Shaping a helical minibinder against a NifU domain

A methionine in the loop near the start of the target chain is the landmark of this site, a flexible, greasy side chain among many acidic ones. The target is the NIF system FeS cluster assembly NifU N-terminal domain-containing protein, possibly just one domain of it, and the binder is a 72-residue miniprotein. Every structure and binding outcome here is a prediction, with no measured affinity behind it.

Target sequence: MKLDSMYQEVILDHYKNPHGRGLRDGDAEVHHVNPTCGDEITLRVKYDGSTISDVSYEGQGCSISQASASVLNDLLVGKDLAQAQRIQETFLELMQSKGRIEPDDAMEEVLEDAVAFAGVSKYPARVKCALLSWMAWKDATAQALDGADAEKETTA

Starting binder: SPESSRLRRQFKLLLKLARRYGGEEEAEMIAEIERIIEALESGEAEATEEDYRVYDEYSRHLREKMRRVFAQ

The predicted pose of the binder on its target:
């Protein structure tokens, strides 16, 4: 499967114009490093009930990891947790496809700009770059939810 | 067809980027892209050779514009 040149431009757009960059107050913070390529991210998530009210981050890395964090911000802010989990699972499915999935209309409706990473899935080291922010978000969300569950149990 | 569906998705991507980076000089290009997407979504016609030529022309134009912006 050949990379579409416009997909490369979408990735470059998010790299040059990152959405959500700049750490802001949140409910949980994590720091993740990809030991293969040395990319790193500090990510904070903020919830209003079950809705993601903000995702903010800082980090260093290749254009793929930084563009992926920007796309993550576009996709997840404003979503409830169940929607966000479906988006993350769909993105993981794409990244694990080894270039065998050509995104259709249904996948594009879920993933929007993230479909640009379809060609990245051919390269295992680049897949880790693309997933860094998403794994950080999953970790940060788990921490935020554990805090919320502990509060419920204490008051119950 | 699979080819027409793929070209339609390529035009949708091109439209998104044209709106993001384009100015007044891209207004006619944007309108033409919108018409092409609508025709392909309706299923009334398959992608034509002209549709592929237009995609190549417009994607080349937009890539050049984006690269100039990124160089600044």
């Amino acid at each position: 499967m050949k990379l579409d040149s416009m997909y490369q431009e979408v990735i470059l757009d998010h790299y040059k114009n990152p959405h959500g960059r700049g750490l802001r107050d949140g409910d949980a913070e994590v720091h993740h490093v990809n030991p293969t390529c040395g990319d790193e991210i500090t990510l904070r998530v903020k919830y209003d009930g079950s809705t993601i009210s903000d995702v903010s981050y800082e980090g260093q890395g290749c254009s793929i990891s930084q563009a992926s964090a920007s796309v993550l911000n576009d996709l997840l802010v404003g979503k409830d947790l169940a929607q966000a989990q479906r988006i993350q699972e769909t993105f993981l499915e794409l990244m694990q496809s080894k270039g065998r999935i050509e995104p259709d209309d249904a996948m594009e409706e879920v993933l929007e700009d993230a479909v640009a990473f379809a060609g990245v899935s051919k390269y295992p080291a680049r897949v880790k770059c693309a997933l860094l922010s998403w794994m950080a978000w999953k970790d940060a969300t788990a921490q935020a939810l554990d805090g919320a569950d502990a509060e419920k149990e204490t008051t119950a | 067809s699979p080819e027409s569906s793929r070209l339609r998705r390529q035009f949708k991507l091109l439209l998104k980027l044209a709106r993001r980076y384009g100015g007044e000089e891209e207004a006619e290009m944007i309108a033409e892209i919108e018409r092409i997407i609508e025709a392909l979504e309706s299923g009334e016609a398959e992608a034509t050779e002209e549709d592929y030529r237009v995609y190549d022309e417009y994607s080349r134009h937009l890539r050049e514009k984006m690269r100039r912006v990124f160089a600044q």

That methionine is the target's M6. Its loop leads into a helix carrying Y7, E9, V10, L12 and D13, and a second acidic patch includes E102, D105 and D113. The binder meets this surface with its first and third helices. Each round makes substitutions in the current lead, initially the starting binder, and compares the result with it.

What happens when the binder takes E to S at position 46 together with Y to V at position 52? The predicted effect is positive, and this design becomes the current lead. Position 46 lies in a loop and position 52 in the third helix, and neither keeps a steady hold on the target before or after. Elsewhere, binder K16 gains a salt bridge to target E108. The contacts offer no direct explanation, and neither substitution can be credited alone.

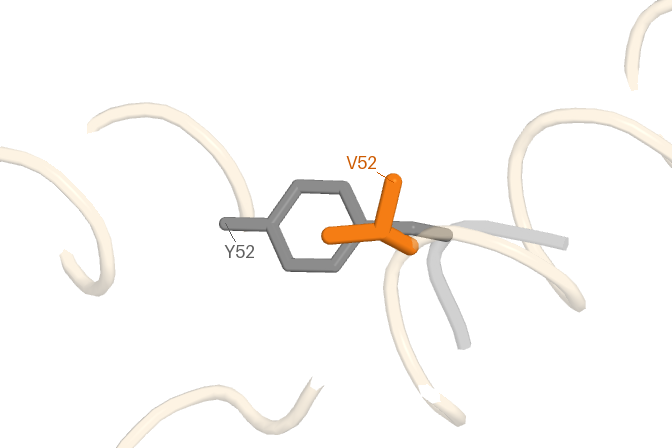
Y to V at position 52, with no target residue near enough to draw; close-ups show the old side chain in gray, the new in orange and target residues in blue. Each close-up shows one of several predicted models, with close polar atoms joined by dashes; the description keeps to bonds found in a majority of the models.

How does R to Y at position 8, in the first helix, fare? Computed binding goes down, so arginine stays. It forms a salt bridge with target D105, which tyrosine only grazes. A neutral ring is probably a poor exchange for a positive charge beside this carboxylate.

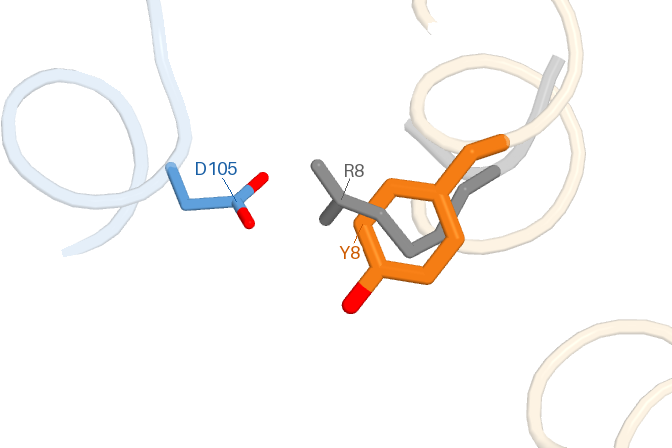
R to Y at position 8, beside target D105.

What about Y to F at position 55, in the third helix? The modelled interaction gets weaker, and the lead keeps tyrosine. Its hydroxyl hydrogen-bonds to target D4, while phenylalanine, the same ring without that group, merely brushes target K2. Binder Q10 also loses its bond to D4 while gaining contact with target L3, and the binder's R9 and S59 let go of target E102 and M6, respectively. The hydroxyl seems to help seat the binder against the loop.

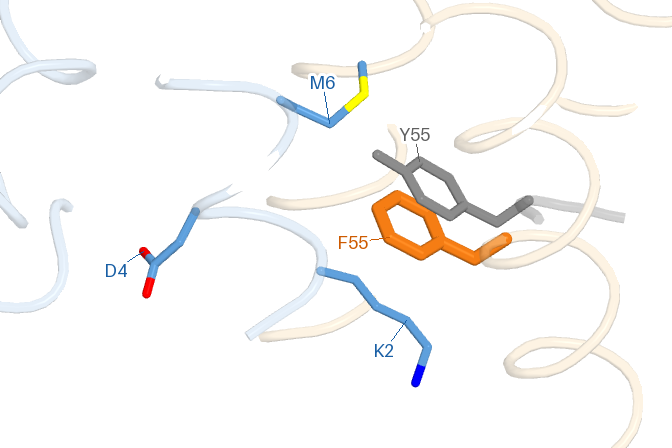
Y to F at position 55, with target K2, D4 and M6.

Does R to K at position 20, in the first helix, make a difference? Predicted binding is much stronger, and lysine is carried forward in the new lead. In the previous lead, arginine pairs with target D113; lysine instead lies against target D13 and forms a salt bridge there.

The whole binder shifts as well. Its L7 now rests on target L3, and its R9 trades target E102 for D105, while the links from binder Q10 to D4 and binder K12 to D105 disappear. Both side chains are positive, so the gain plausibly comes from lysine's shorter reach and smaller tip suiting a different seating.

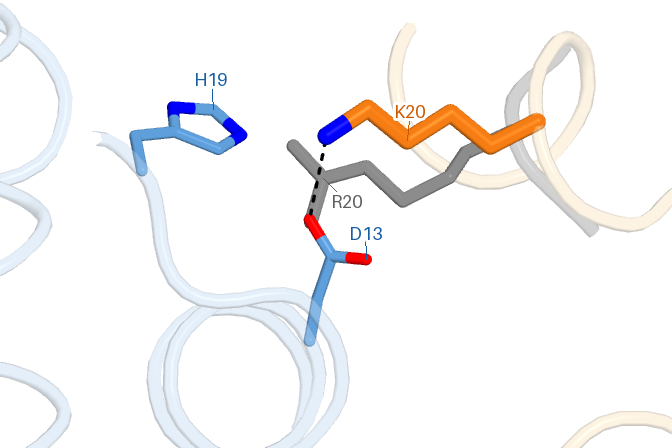
R to K at position 20, with target D13 and H19 and the old binder laid onto the new pose.

Where does M to S at position 66, in the third helix, leave the design? It scores far below the current lead and is set aside. Methionine packs against target E9, whereas serine hydrogen-bonds to it. The binder picks up other contacts with target D4 and M6, but its L7 leaves target L3, and its Q10 loses both target S5 and the backbone of M6. The likely lesson is that a charged target residue also offers carbon surface, and covering it can be worth more than a hydrogen bond.

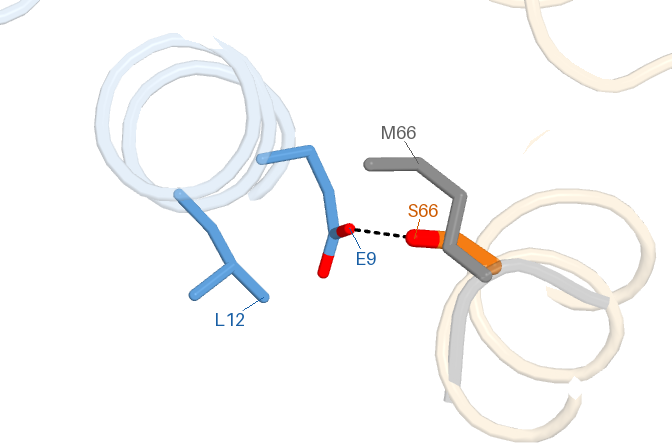
M to S at position 66, near target E9 and L12.

What follows from R to K at position 6, in the first helix? Computed binding is about level, and the lead is unchanged. Both residues lie against target L3 and E102 and form a salt bridge with the latter, so lysine appears to do the same job.

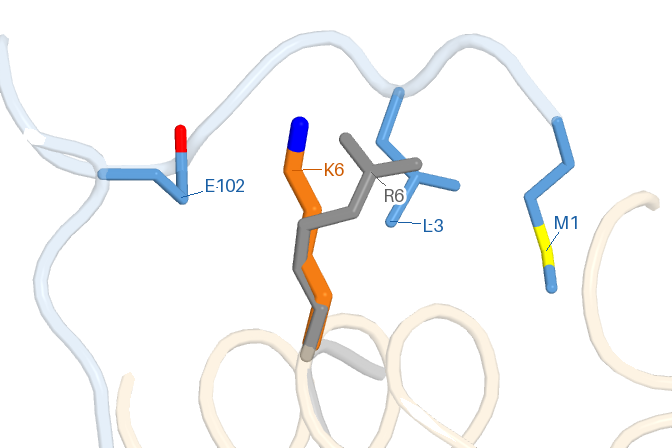
R to K at position 6, with target M1, L3 and E102.

How does the binder respond to L to P at position 7 combined with R to L at position 63? The predicted effect is strongly negative, and neither is kept. In the lead, binder L7 touches target L3 from the first helix. R63, in the third, hydrogen-bonds to the backbone of target D4 and S5, and both packs and pairs its charge with E9. The variant cannot be placed on the target with confidence. Proline can disrupt a helix and leucine cannot make those polar bonds, but this round cannot divide the blame.

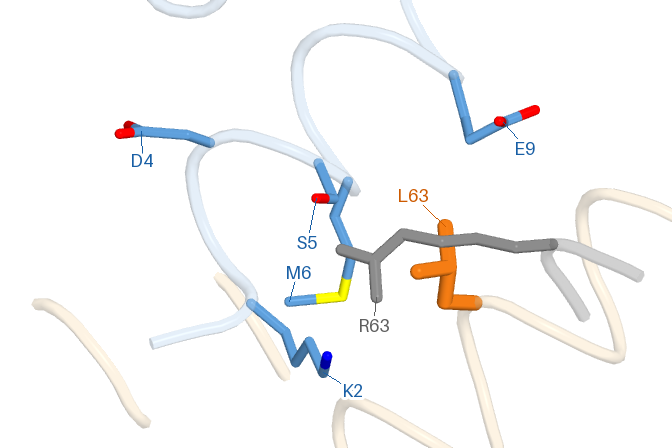
R to L at position 63, with target K2, D4, S5, M6 and E9.

And L to M at position 13, in the first helix? The modelled interaction stays much the same, so leucine remains. Either side chain nestles against target M6, Y7 and V10. With methionine, the binder's L17 and R63 also reach M6, to no clear benefit. This hydrophobic patch seems to accept either shape at a similar size.

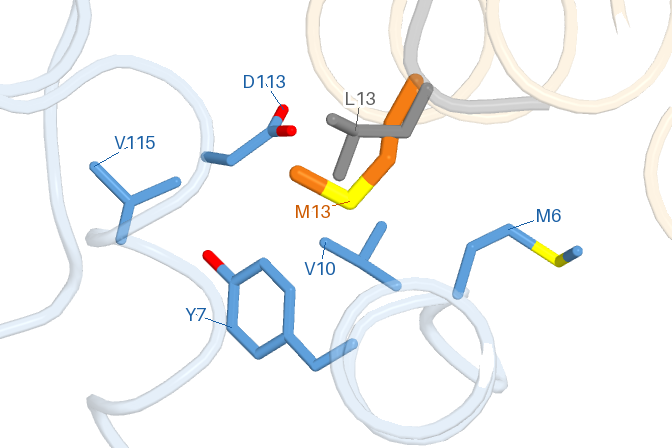
L to M at position 13, among target M6, Y7, V10, D113 and V115.

What does L to F at position 17, one helical turn along, do? Computed binding drops sharply, and the substitution is discarded. Leucine sits against target E9 and D13, and phenylalanine adds M6 and V10, while binder F70 also reaches D13. However, binder K20 stops packing on D13, and binder Q10 loses target S5 and the M6 backbone. The bulky ring probably nudges its neighbours out of place, so touching more of the target need not mean fitting it better.

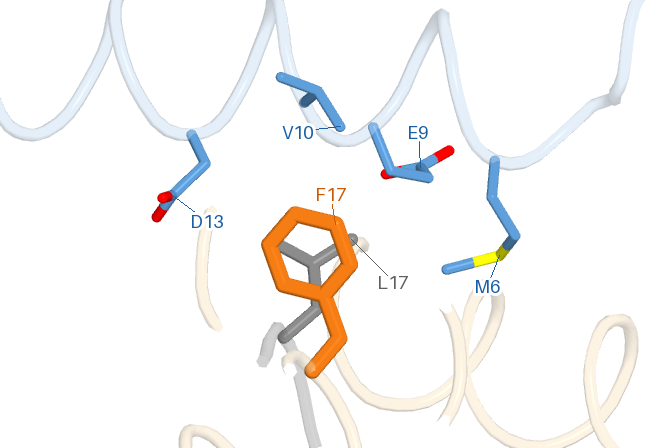
L to F at position 17, with target M6, E9, V10 and D13.

What comes of L to A at position 13? Predicted binding is far weaker, and the lead holds. Leucine covers target M6, Y7 and V10, but with alanine no reliable binding arrangement emerges. Since methionine serves about as well as leucine, the position seems to need enough nonpolar bulk to fill the patch, more than a methyl group supplies.

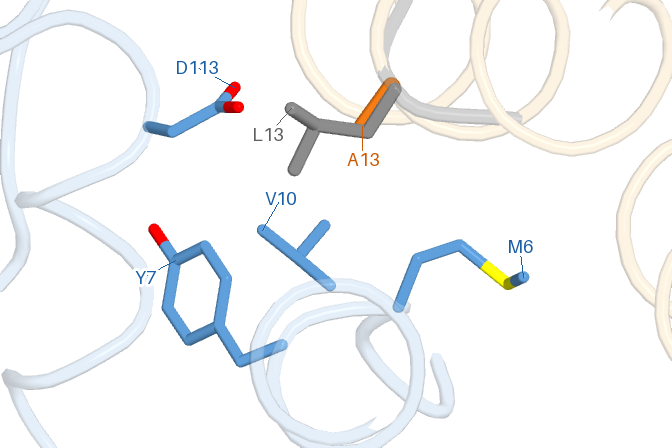
L to A at position 13, laid onto the earlier design's pose, with target M6, Y7, V10 and D113.

How does R to A at position 63 turn out? The variant scores well below the current lead and goes no further. Alanine still touches target E9, but arginine's salt bridge to it is gone, as are the bonds to the D4 and S5 backbone. Binder S59 gains contact with target M6, while binder L13 loses it and Q10 slips off the loop. Arginine probably acts as a brace, tying the target's loop and helix to the binder at once.

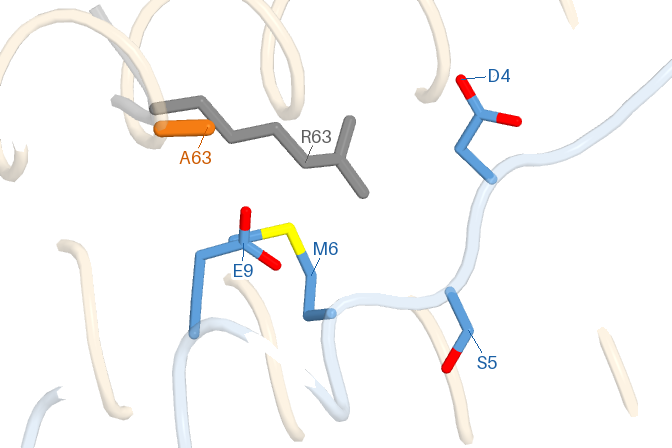
R to A at position 63, with target D4, S5, M6 and E9.

What is the effect of R to A at position 6? Computed binding hardly moves, and the lead retains arginine. Alanine gives up the salt bridge and packing with target E102 and only skims target L3. With lysine and alanine both tolerated, this salt bridge appears dispensable, perhaps because water competes well for charges at an interface's edge.

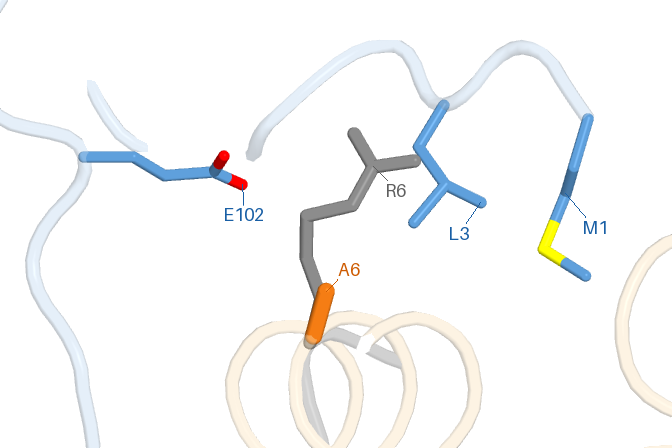
R to A at position 6, with target M1, L3 and E102.

What happens with Y to N at position 55? The modelled interaction gets much weaker, so tyrosine stays. In the current lead, its ring lies on target L3 and M6 and its hydroxyl bonds to the backbone of D4. With asparagine, the binder's placement becomes uncertain. Phenylalanine offers a ring without a polar tip, and asparagine a polar tip without the ring or reach, which suggests this position wants both.

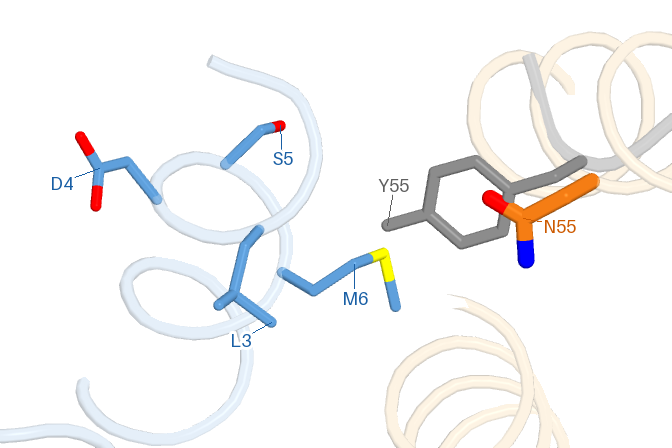
Y to N at position 55, with target L3, D4, S5 and M6.

How does R to L at position 63 behave on its own? The predicted effect is heavily negative, and it is not adopted. Arginine's links to target D4, S5 and E9 give way to a complex that cannot be modelled confidently. Leucine alone is thus enough for an outcome like that of the earlier pair, leaving the proline's effect unknown. Taken with alanine, it suggests that nonpolar side chains cannot replace arginine's charge and hydrogen bonds.

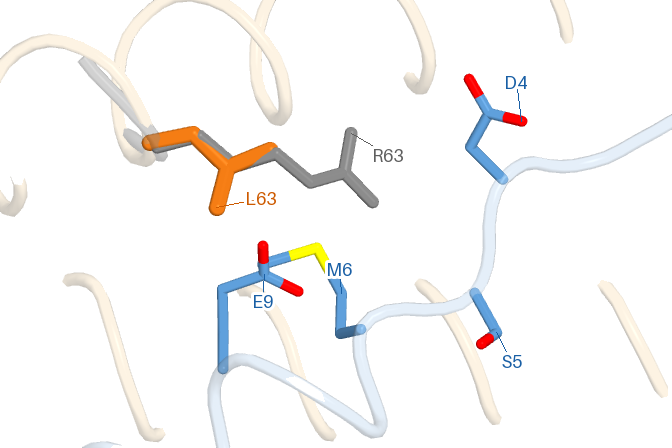
R to L at position 63, laid onto the earlier design's pose, with target D4, S5, M6 and E9.

What about R to W at position 6 alongside L to P at position 17? Computed binding falls steeply, and both are dropped. The lead's R6 meets target L3 and E102, and its L17 meets E9 and D13, but the variant finds no dependable position. A proline within the first helix is a natural suspect, given how tolerant position 6 has been. Still, tryptophan is much bulkier than lysine or alanine, and neither substitution is tested alone.

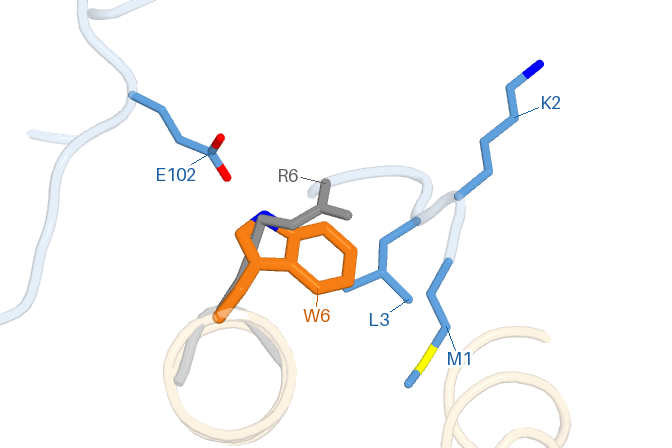
R to W at position 6, laid onto the earlier design's pose, with target M1, K2, L3 and E102.

What does V to T at position 52 bring? Predicted binding is weaker, and valine is kept. In the current lead it rests on target M1, as does the similarly shaped threonine. The binder's L17 and R63 gain contact with target M6, but its Y55 leaves that residue, and the bonds from binder Q10 and R63 to the M6 and D4 backbone, respectively, are lost. A hydroxyl in place of a methyl may unsettle the packing along this loop, though the direct contact does not show why.

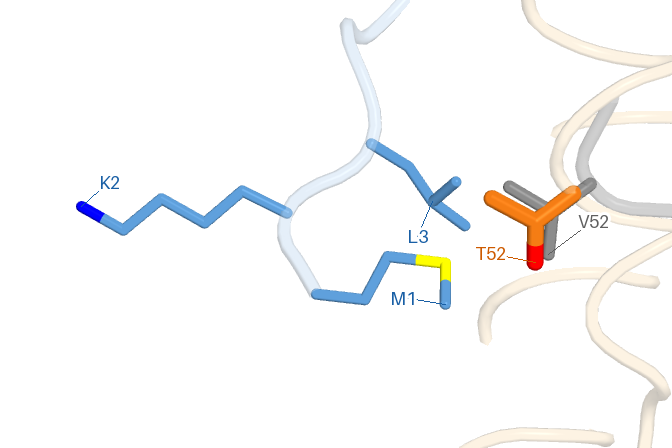
V to T at position 52, with target M1, K2 and L3.

The best design overall carries E to S at position 46, Y to V at position 52 and R to K at position 20. Its predicted binding is far stronger than the starting binder's, and its interface is modelled with confidence.

Final binder: SPESSRLRRQFKLLLKLARKYGGEEEAEMIAEIERIIEALESGEASATEEDVRVYDEYSRHLREKMRRVFAQ

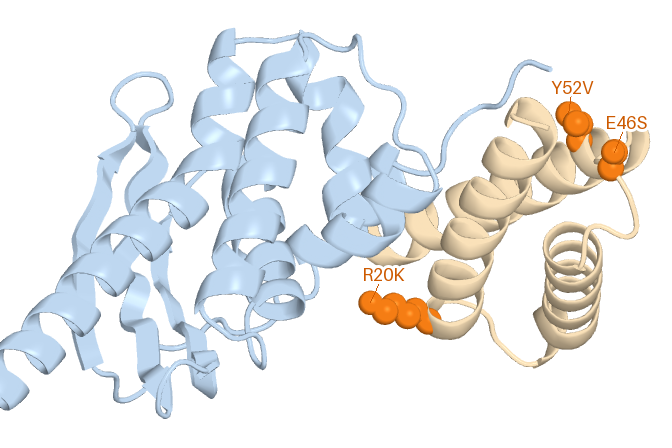
The whole final complex, with the target in pale blue, the binder in pale orange and side chains that differ from the start as orange spheres.

For this target, the predictions favor a hydrophobic centre surrounded by well-placed positive charges. Binder position 13 needs leucine or methionine against target M6, Y7 and V10. Position 55 needs tyrosine's ring and hydroxyl along the target's opening loop, and position 63 needs arginine to span that loop's backbone and E9. Lysine is preferred at position 20, facing target D13, and arginine at position 8, facing D105. Leucine at 17, methionine at 66 and valine at 52 supply nonpolar packing, while position 6 accepts arginine, lysine or alanine.

The predictions argue against shrinking positions 13, 55 or 66, removing the hydroxyl at 55 or the charge at 8 or 63, crowding 17 with a ring, or making 52 polar. Prolines in the first helix deserve caution, although they appear only in paired substitutions. Several designs with weaker computed binding also lose the bond from binder Q10 to the backbone of target M6, so a new contact looks least attractive when it costs the binder its seat on that loop.